Q: What is the target, and where does the binder sit?

A: It is a peptidase M20 dimerisation domain-containing protein from Enterobacterales, possibly just one domain. An 88-residue minibinder lies along an exposed strand and the neighbouring helix and loops. All structures and binding outcomes here are computed, with nothing measured.

Q: Here is the target: MTMTGKTLPAQRFHITLTGKGAHAARPHEGIDVIVIGSHIISALYALPGRHRQWTLGVTRITAGNSWNVLPQTAEIEGIVRSQDQYTDAQITTLIAGIAAGFGAETHVNWQPLSATEPGAPAWAL

And the starting binder, our first reference: SNEEPGPGELLVSPKMGDPEDPATRRRVRRILRHLAPLVRDVPEIRRIIYDVDYSDGTRARFRLEKSGRVTETRDGRETVIDLAAPDQ

The predicted pose of the binder on its target:
């Protein structure tokens, strides 16, 4: 079943997550960018309407560009298909809000996912 | 790591410090504790593969299963990790 009679294309997202002074505040260890990323992923998967009006597939978190670099960064990759339930901007705002709660910044890059792109999950086609 | 995750797998690939440094080991375990609820609670995530690249050039692979089972593979040896145990 398609919503509104049209099929929305799947989109690949790439989140760049940057912690602010995380190692200076590290005595608590709760500010790790991977930990923040796990909260972002959990919130994304908790959005209503999953499997009916939208789907999500987070595939990868990469963290640590070097052994000692500050601020800490992580890259989170995944795919979203939303049939008008959630726009790119709404998802980006949610991600930014969660990250801001941990004192981190985000940048989200959205790219259309073509049917021929390697690694596309079946639901995205 | 350069490995592509399989269906329902989430790959987490951090770079860490010296594996003999207690602080590094505590960070690795702390991240595991935060990843475990994600695999347990999100149906679409069948397991998490947590590949740690250490500063001494060695690697460890942790596997987090929906059952709550956590294993570490390092130097060809597999061990079960008890995340409820105190850090050592």
């Amino acid at each position: 079943m398609t919503m509104t009679g049209k099929t929305l294309p799947a989109q690949r997202f790439h989140i760049t997550l940057t912690g602010k002074g995380a190692h200076a505040a590290r005595p608590h260890e709760g500010i790790d960018v991977i930990v923040i990323g796990s909260h972002i992923i959990s919130a994304l998967y908790a959005l209503p309407g999953r499997h009916r009006q939208w789907t999500l597939g987070v595939t990868r978190i990469t963290a640590g560009n070097s052994w000692n670099v500050l601020p800490q960064t992580a890259e989170i990759e995944g795919i979203v298909r939303s049939q008008d339930q959630y726009t790119d901007a709404q998802i980006t705002t949610l991600i930014a809000g969660i990250a801001a709660g941990f004192g981190a910044e985000t940048h989200v890059n959205w790219q259309p996912l073509s049917a021929t792109e390697p690694g596309a999950p079946a639901w995205a086609l | 790591s350069n490995e592509e995750p399989g269906p329902g797998e989430l790959l987490v690939s951090p770079k860490m410090g010296d594996p003999e440094d207690p602080a590094t080991r505590r960070r690795v375990r702390r991240i595991l504790r935060h990843l475990a609820p994600l695999v347990r609670d999100v149906p679409e995530i069948r397991r998490i593969i947590y590949d740690v690249d250490y500063s001494d050039g060695t690697r460890a692979r942790f596997r987090l299963e929906k059952s709550g089972r956590v294993t570490e593979t390092r130097d060809g040896r597999e061990t079960v990790i008890d995340l409820a145990a105190p850090d050592q």

The first mutant has A23Q and H34L, in the binder's helix. Ala23 has no lasting contact, while His34 rests on target Val35. Does it bind more tightly than the reference?

A: No, far less tightly, the prediction says, and no reliable pose emerges. Losing the histidine contact may matter, but the swaps cannot be separated.

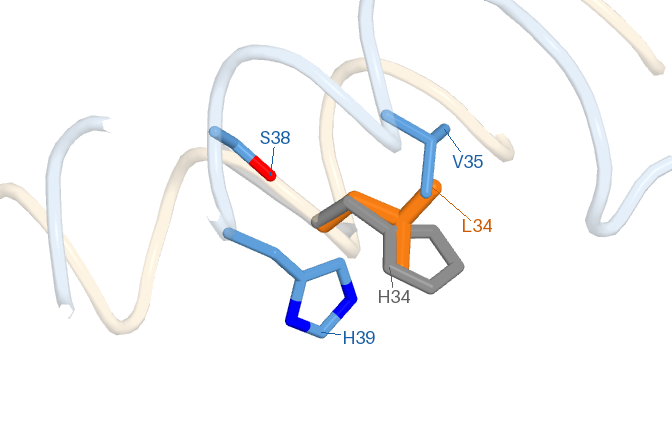
H34L is overlaid on the reference pose near target Val35, Ser38 and His39, with the old side chain gray, the new orange and the target blue. Here and below, any dashes link polar atoms that lie close in one sampled model; only those that persist from model to model count as bonds in the text.

Q: Next come M16W and I31K. Binder Met16 grazes target Trp67, and helix residue Ile31 meets target Asp32 and Ile34. Is binding less or more avid?

A: Far less avid, as modelled, with no dependable placement. Charged lysine may suit the target's nonpolar Ile34 poorly, though tryptophan's bulk could also contribute.

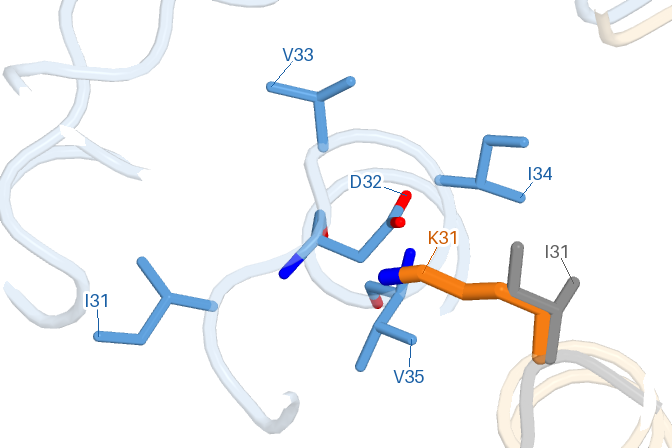
I31K is overlaid on the reference pose beside target Asp32 and Ile34.

Q: On the binder's first strand, Val12 touches target Ile61, while Lys15 pairs backbones with target Ala63 and touches Gly64 and Trp67. Does V12W with K15Y favour or disfavour binding?

A: It strongly disfavours predicted binding, leaving the pose uncertain. Either large ring might crowd the paired strands.

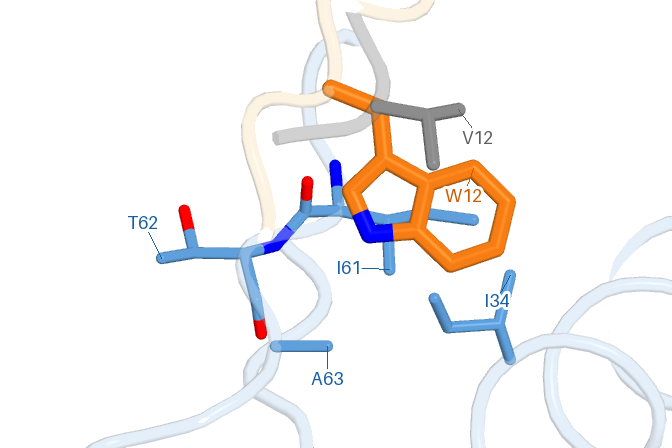
V12W is overlaid on the reference pose near target Ile34 and Ile61.

Q: Does K15R alone, replacing that same lysine, leave binding better or worse?

A: Neither; computed binding looks about equal. Arginine keeps the target Ala63 bond and Gly64 contact but leaves Trp67, suggesting that contact is dispensable.

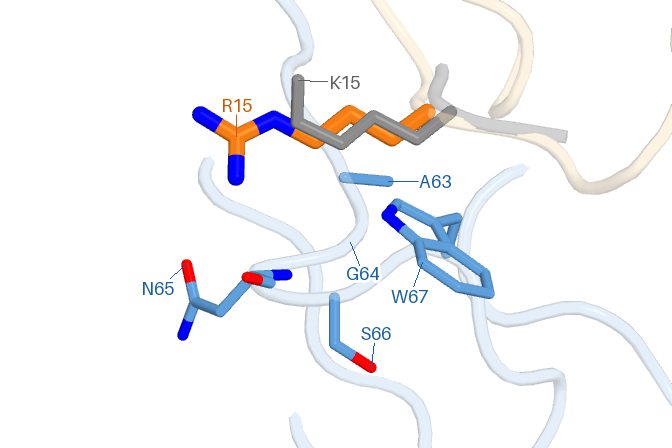
K15R appears with target Ala63, Gly64 and Trp67.

Q: In the binder's loops, Glu3 has a backbone hydrogen bond to target Arg60, and Glu44 lies against target Tyr45 and salt-bridges Arg50. Is E3Q with E44I worth it?

A: Probably not; binding is predicted to fall sharply, with no trustworthy pose. Isoleucine cannot pair with a positive charge, a plausible cause, although both swaps remain suspects.

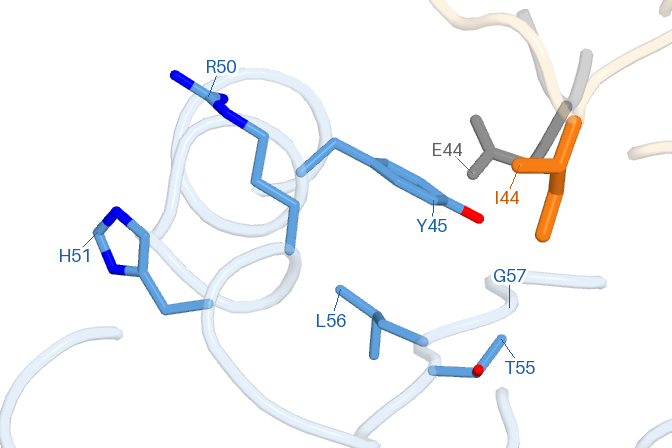
E44I appears with target Tyr45, Arg50 and His51.

Q: Binder loop residue Glu4 salt-bridges target Arg60, and Lys15 still meets target Ala63, Gly64 and Trp67. Is the E4A, K15R mutant a stronger binder?

A: No, it is expected to bind about as well. Ala4 only brushes Arg60, and Arg15 keeps just its backbone bond. Binder Arg27 gains contact with target Asp32 and binder Arg30 salt-bridges it, perhaps compensating.

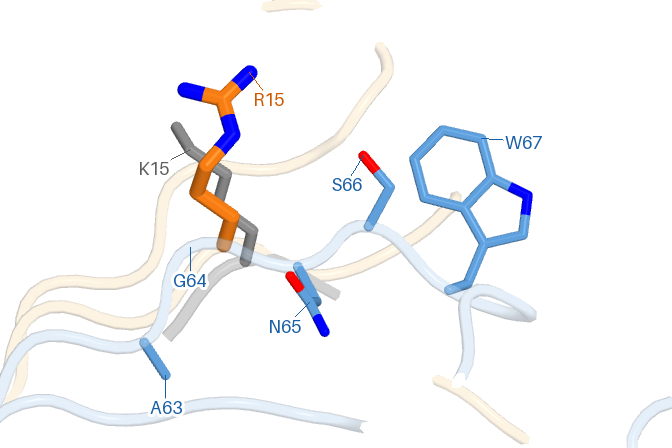
K15R is shown along target Ala63 through Trp67.

Q: I31V shortens the binder helix residue touching target Asp32 and Ile34. Does this mutant bind more tightly?

A: No, about as tightly, by prediction. Valine loses Asp32 but still reaches Ile34, so a smaller nonpolar group seems sufficient.

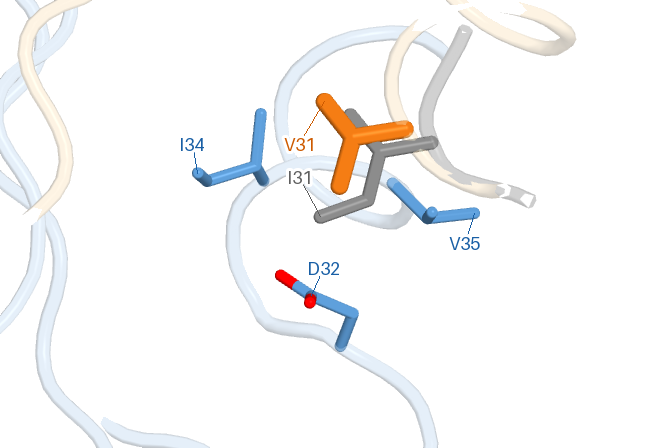
I31V appears with target Asp32, Ile34 and Val35.

Q: E44L alone replaces the binder glutamate that meets target Tyr45 and Arg50. Less avid or more?

A: Less avid in the prediction, and without a settled pose. With leucine and isoleucine both appearing in poorer mutants, the negative charge probably matters. The starting binder remains the reference.

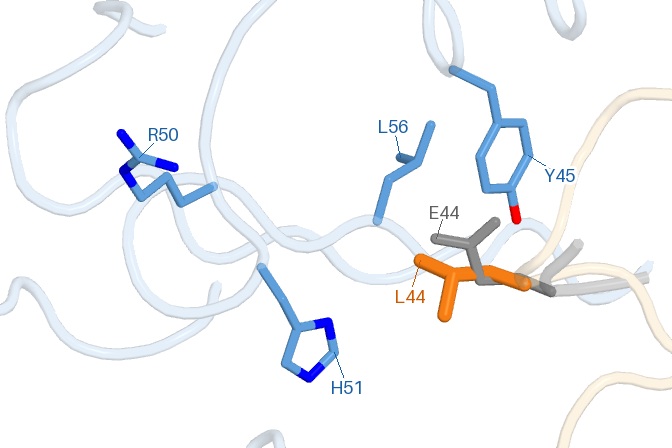
E44L is shown near target Tyr45 and Arg50.

Q: Binder Pro14, on the first strand, touches target Ile34; Asp51, on the second, has no stable contact. Does P14Y with D51N favour or disfavour binding?

A: It favours modelled binding, and both swaps enter the reference. Tyr14 hydrogen-bonds to target Asp32 and nestles against Ile34, Ala63, Gly64 and Pro71, while binder Asn51 stays uninvolved. Added contacts or a strand freed of proline could help, but neither swap is isolated.

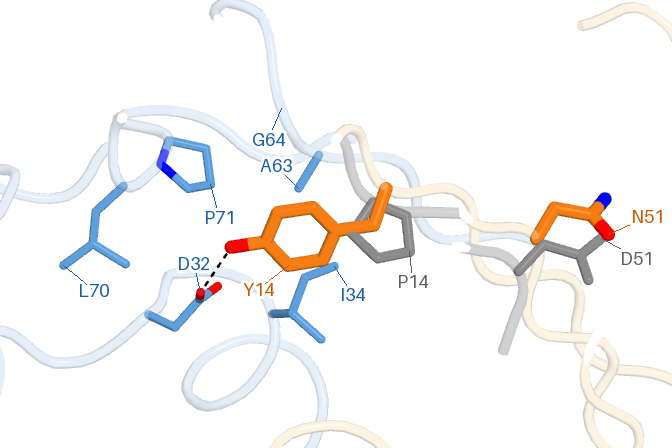
P14Y and D51N appear with target Asp32, Ile34, Ala63 and Pro71.

Q: Binder strand residue Leu11 pairs backbones with target Thr59 and Ile61 and leans on Arg60. Does L11E leave binding better or worse?

A: Worse, as computed. Glu11 keeps the pairing and salt-bridges Arg60, but binder Glu3 loses its bond to that arginine. The new bridge may not repay the lost bond and nonpolar contact.

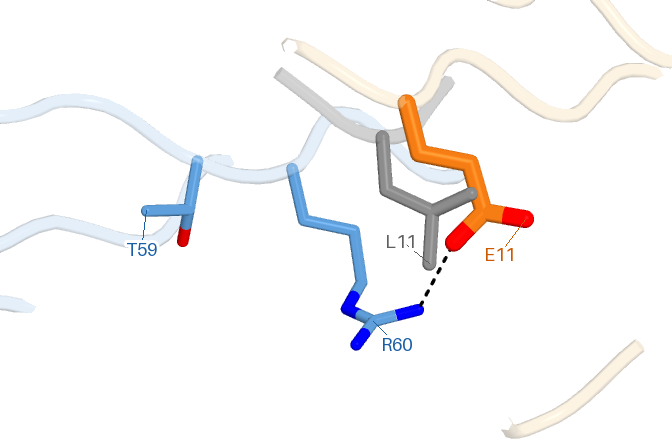
L11E appears with target Thr59 and Arg60.

Q: Neither Val39 in the binder's helix nor Ile48 in its second strand steadily touches the target. Is V39P with I48V worth it?

A: Probably, yes. A gain is predicted, and both swaps join the reference. Neither new residue makes lasting target contact. Binder Val12 gains target Ile34, while binder Leu38 loses target Ile41 and Ser42. The fold may settle differently, but the contacts do not explain the gain.

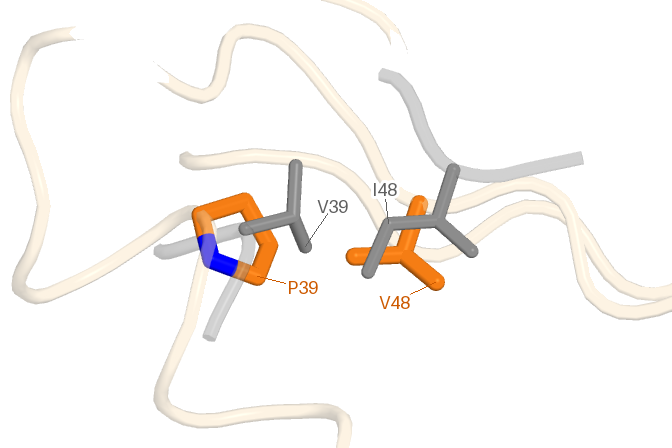
V39P and I48V are shown with no target residue close enough to draw.

Q: Binder Ile31 now touches target Asp32, and loop residue Ile45 rests on target Tyr45. Is the I31Y, I45W mutant a stronger binder?

A: No, it is predicted to be much weaker, with no convincing placement. One or both rings may be too bulky.

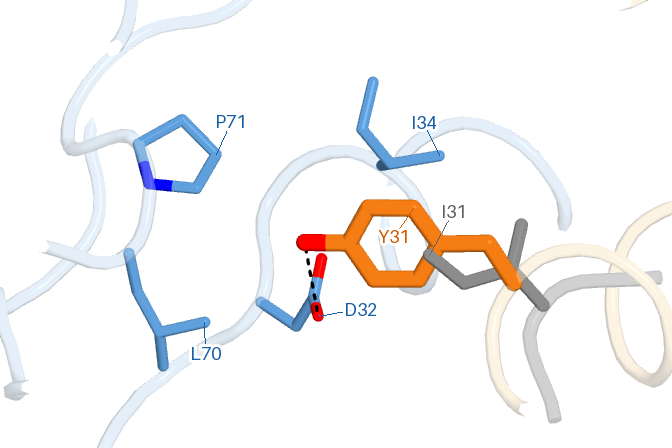
I31Y appears with target Asp32, Ile34 and Pro71.

Q: On the binder's first strand, Leu10 covers target Val58, Thr59 and Arg60; Lys15 bonds to target Ala63 and touches Gly64, Asn65 and Trp67. Does L10R with K15E bind more tightly?

A: No, far less tightly, as modelled, and the pose is unresolved. Arginine may be repelled by target Arg60 while spoiling nonpolar packing, though the charge reversal at binder position 15 could share the blame.

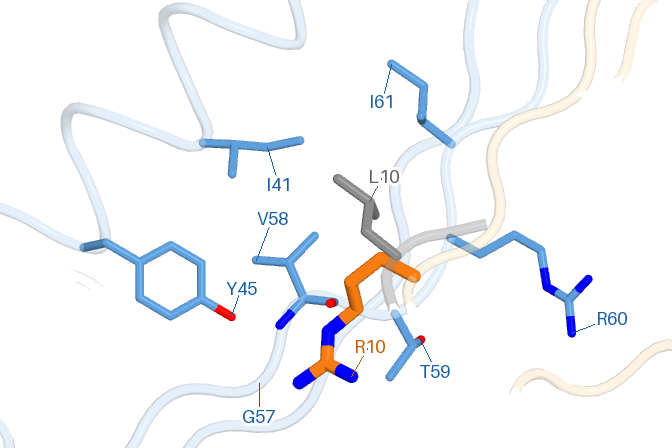
L10R is overlaid on the reference pose near target Val58, Thr59 and Arg60.

Q: Binder Tyr14 currently hydrogen-bonds to target Asp32 and touches Ile34 and Ala63. Does Y14S bind less or more avidly?

A: More avidly, by prediction, making it the reference. Serine only skims Ile34 and Ala63. Binder Arg27 gains packing against Asp32, while binder Lys15 loses its bond to target Ala63 and contacts with Gly64 and Trp67. A small residue may make room for Arg27, but the contacts offer no clear explanation.

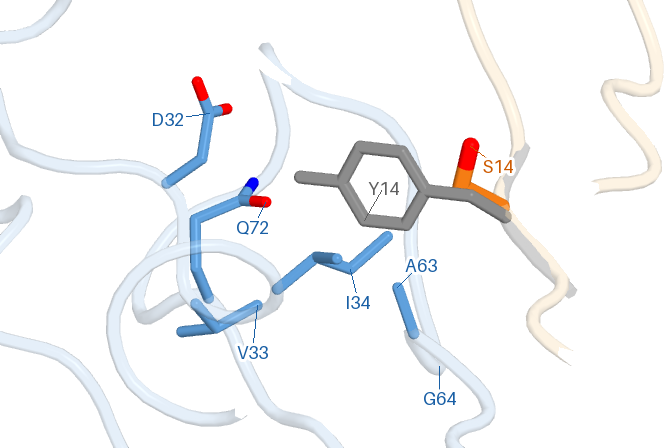
Y14S appears with target Asp32, Ile34 and Ala63.

Q: The binder's terminal Ser1 grazes target Arg60, and its helix residue Arg27 salt-bridges target Asp32 and touches Trp67. Does S1D with R27L leave binding better or worse?

A: Worse, as computed. Asp1 has no lasting contact and Leu27 hardly reaches Asp32, although binder Ser55 picks up Trp67. The lost salt bridge is the likeliest cause, though it is not isolated.

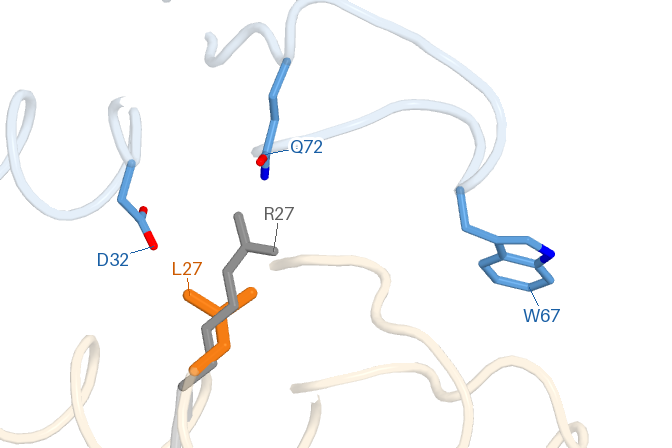
R27L appears with target Asp32, Trp67 and Gln72.

Q: Binder Leu10 now touches target Ile41, Val58, Thr59 and Arg60, and binder Ile31 meets target Asp32 and Ile34. Does L10V with I31V favour or disfavour binding?

A: It disfavours predicted binding. Val10 retains only Val58, while Val31 keeps both partners. Binder Lys15 and Leu38 gain target Asn65 and Ile41, respectively. Since I31V alone is neutral in the starting binder, the shorter reach at position 10 is probably responsible.

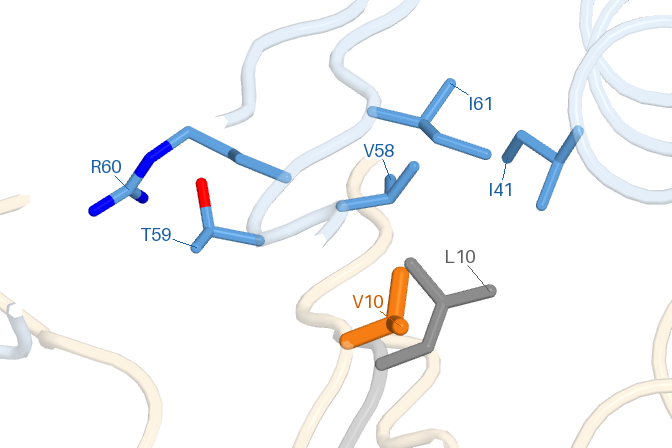
L10V appears with target Ile41, Val58, Thr59 and Arg60.

Q: Which design is best overall?

A: The one carrying P14S, V39P, I48V and D51N, predicted to bind far better than the start, in a confidently modelled pose: SNEEPGPGELLVSSKMGDPEDPATRRRVRRILRHLAPLPRDVPEIRRVIYNVDYSDGTRARFRLEKSGRVTETRDGRETVIDLAAPDQ

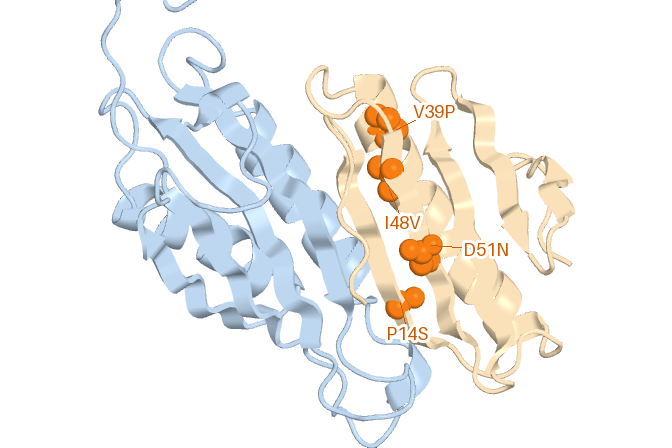
The final complex shows the target in pale blue, the binder in pale orange and side chains that differ from the start as orange spheres.

Q: What does this target want from a binder?

A: The predictions favour a strand pairing through binder positions 11 and 13 with target Thr59, Ile61 and Ala63. Along it, they prefer leucines at 10 and 11 and a small serine at 14, with Val12 against target Ile34 and Ile61. Modest nonpolar side chains at binder positions 31 and 45 cover target Ile34 and Tyr45. Charge pairs flank these: binder Glu44 with target Arg50 and, less certainly, binder Arg27 with target Asp32.

The predictions argue against a nonpolar residue at binder position 44 or glutamate at 11. From paired swaps only, they also caution against large rings at 12, 31 or 45, positive charge at 10 or 31, and shortening Leu10.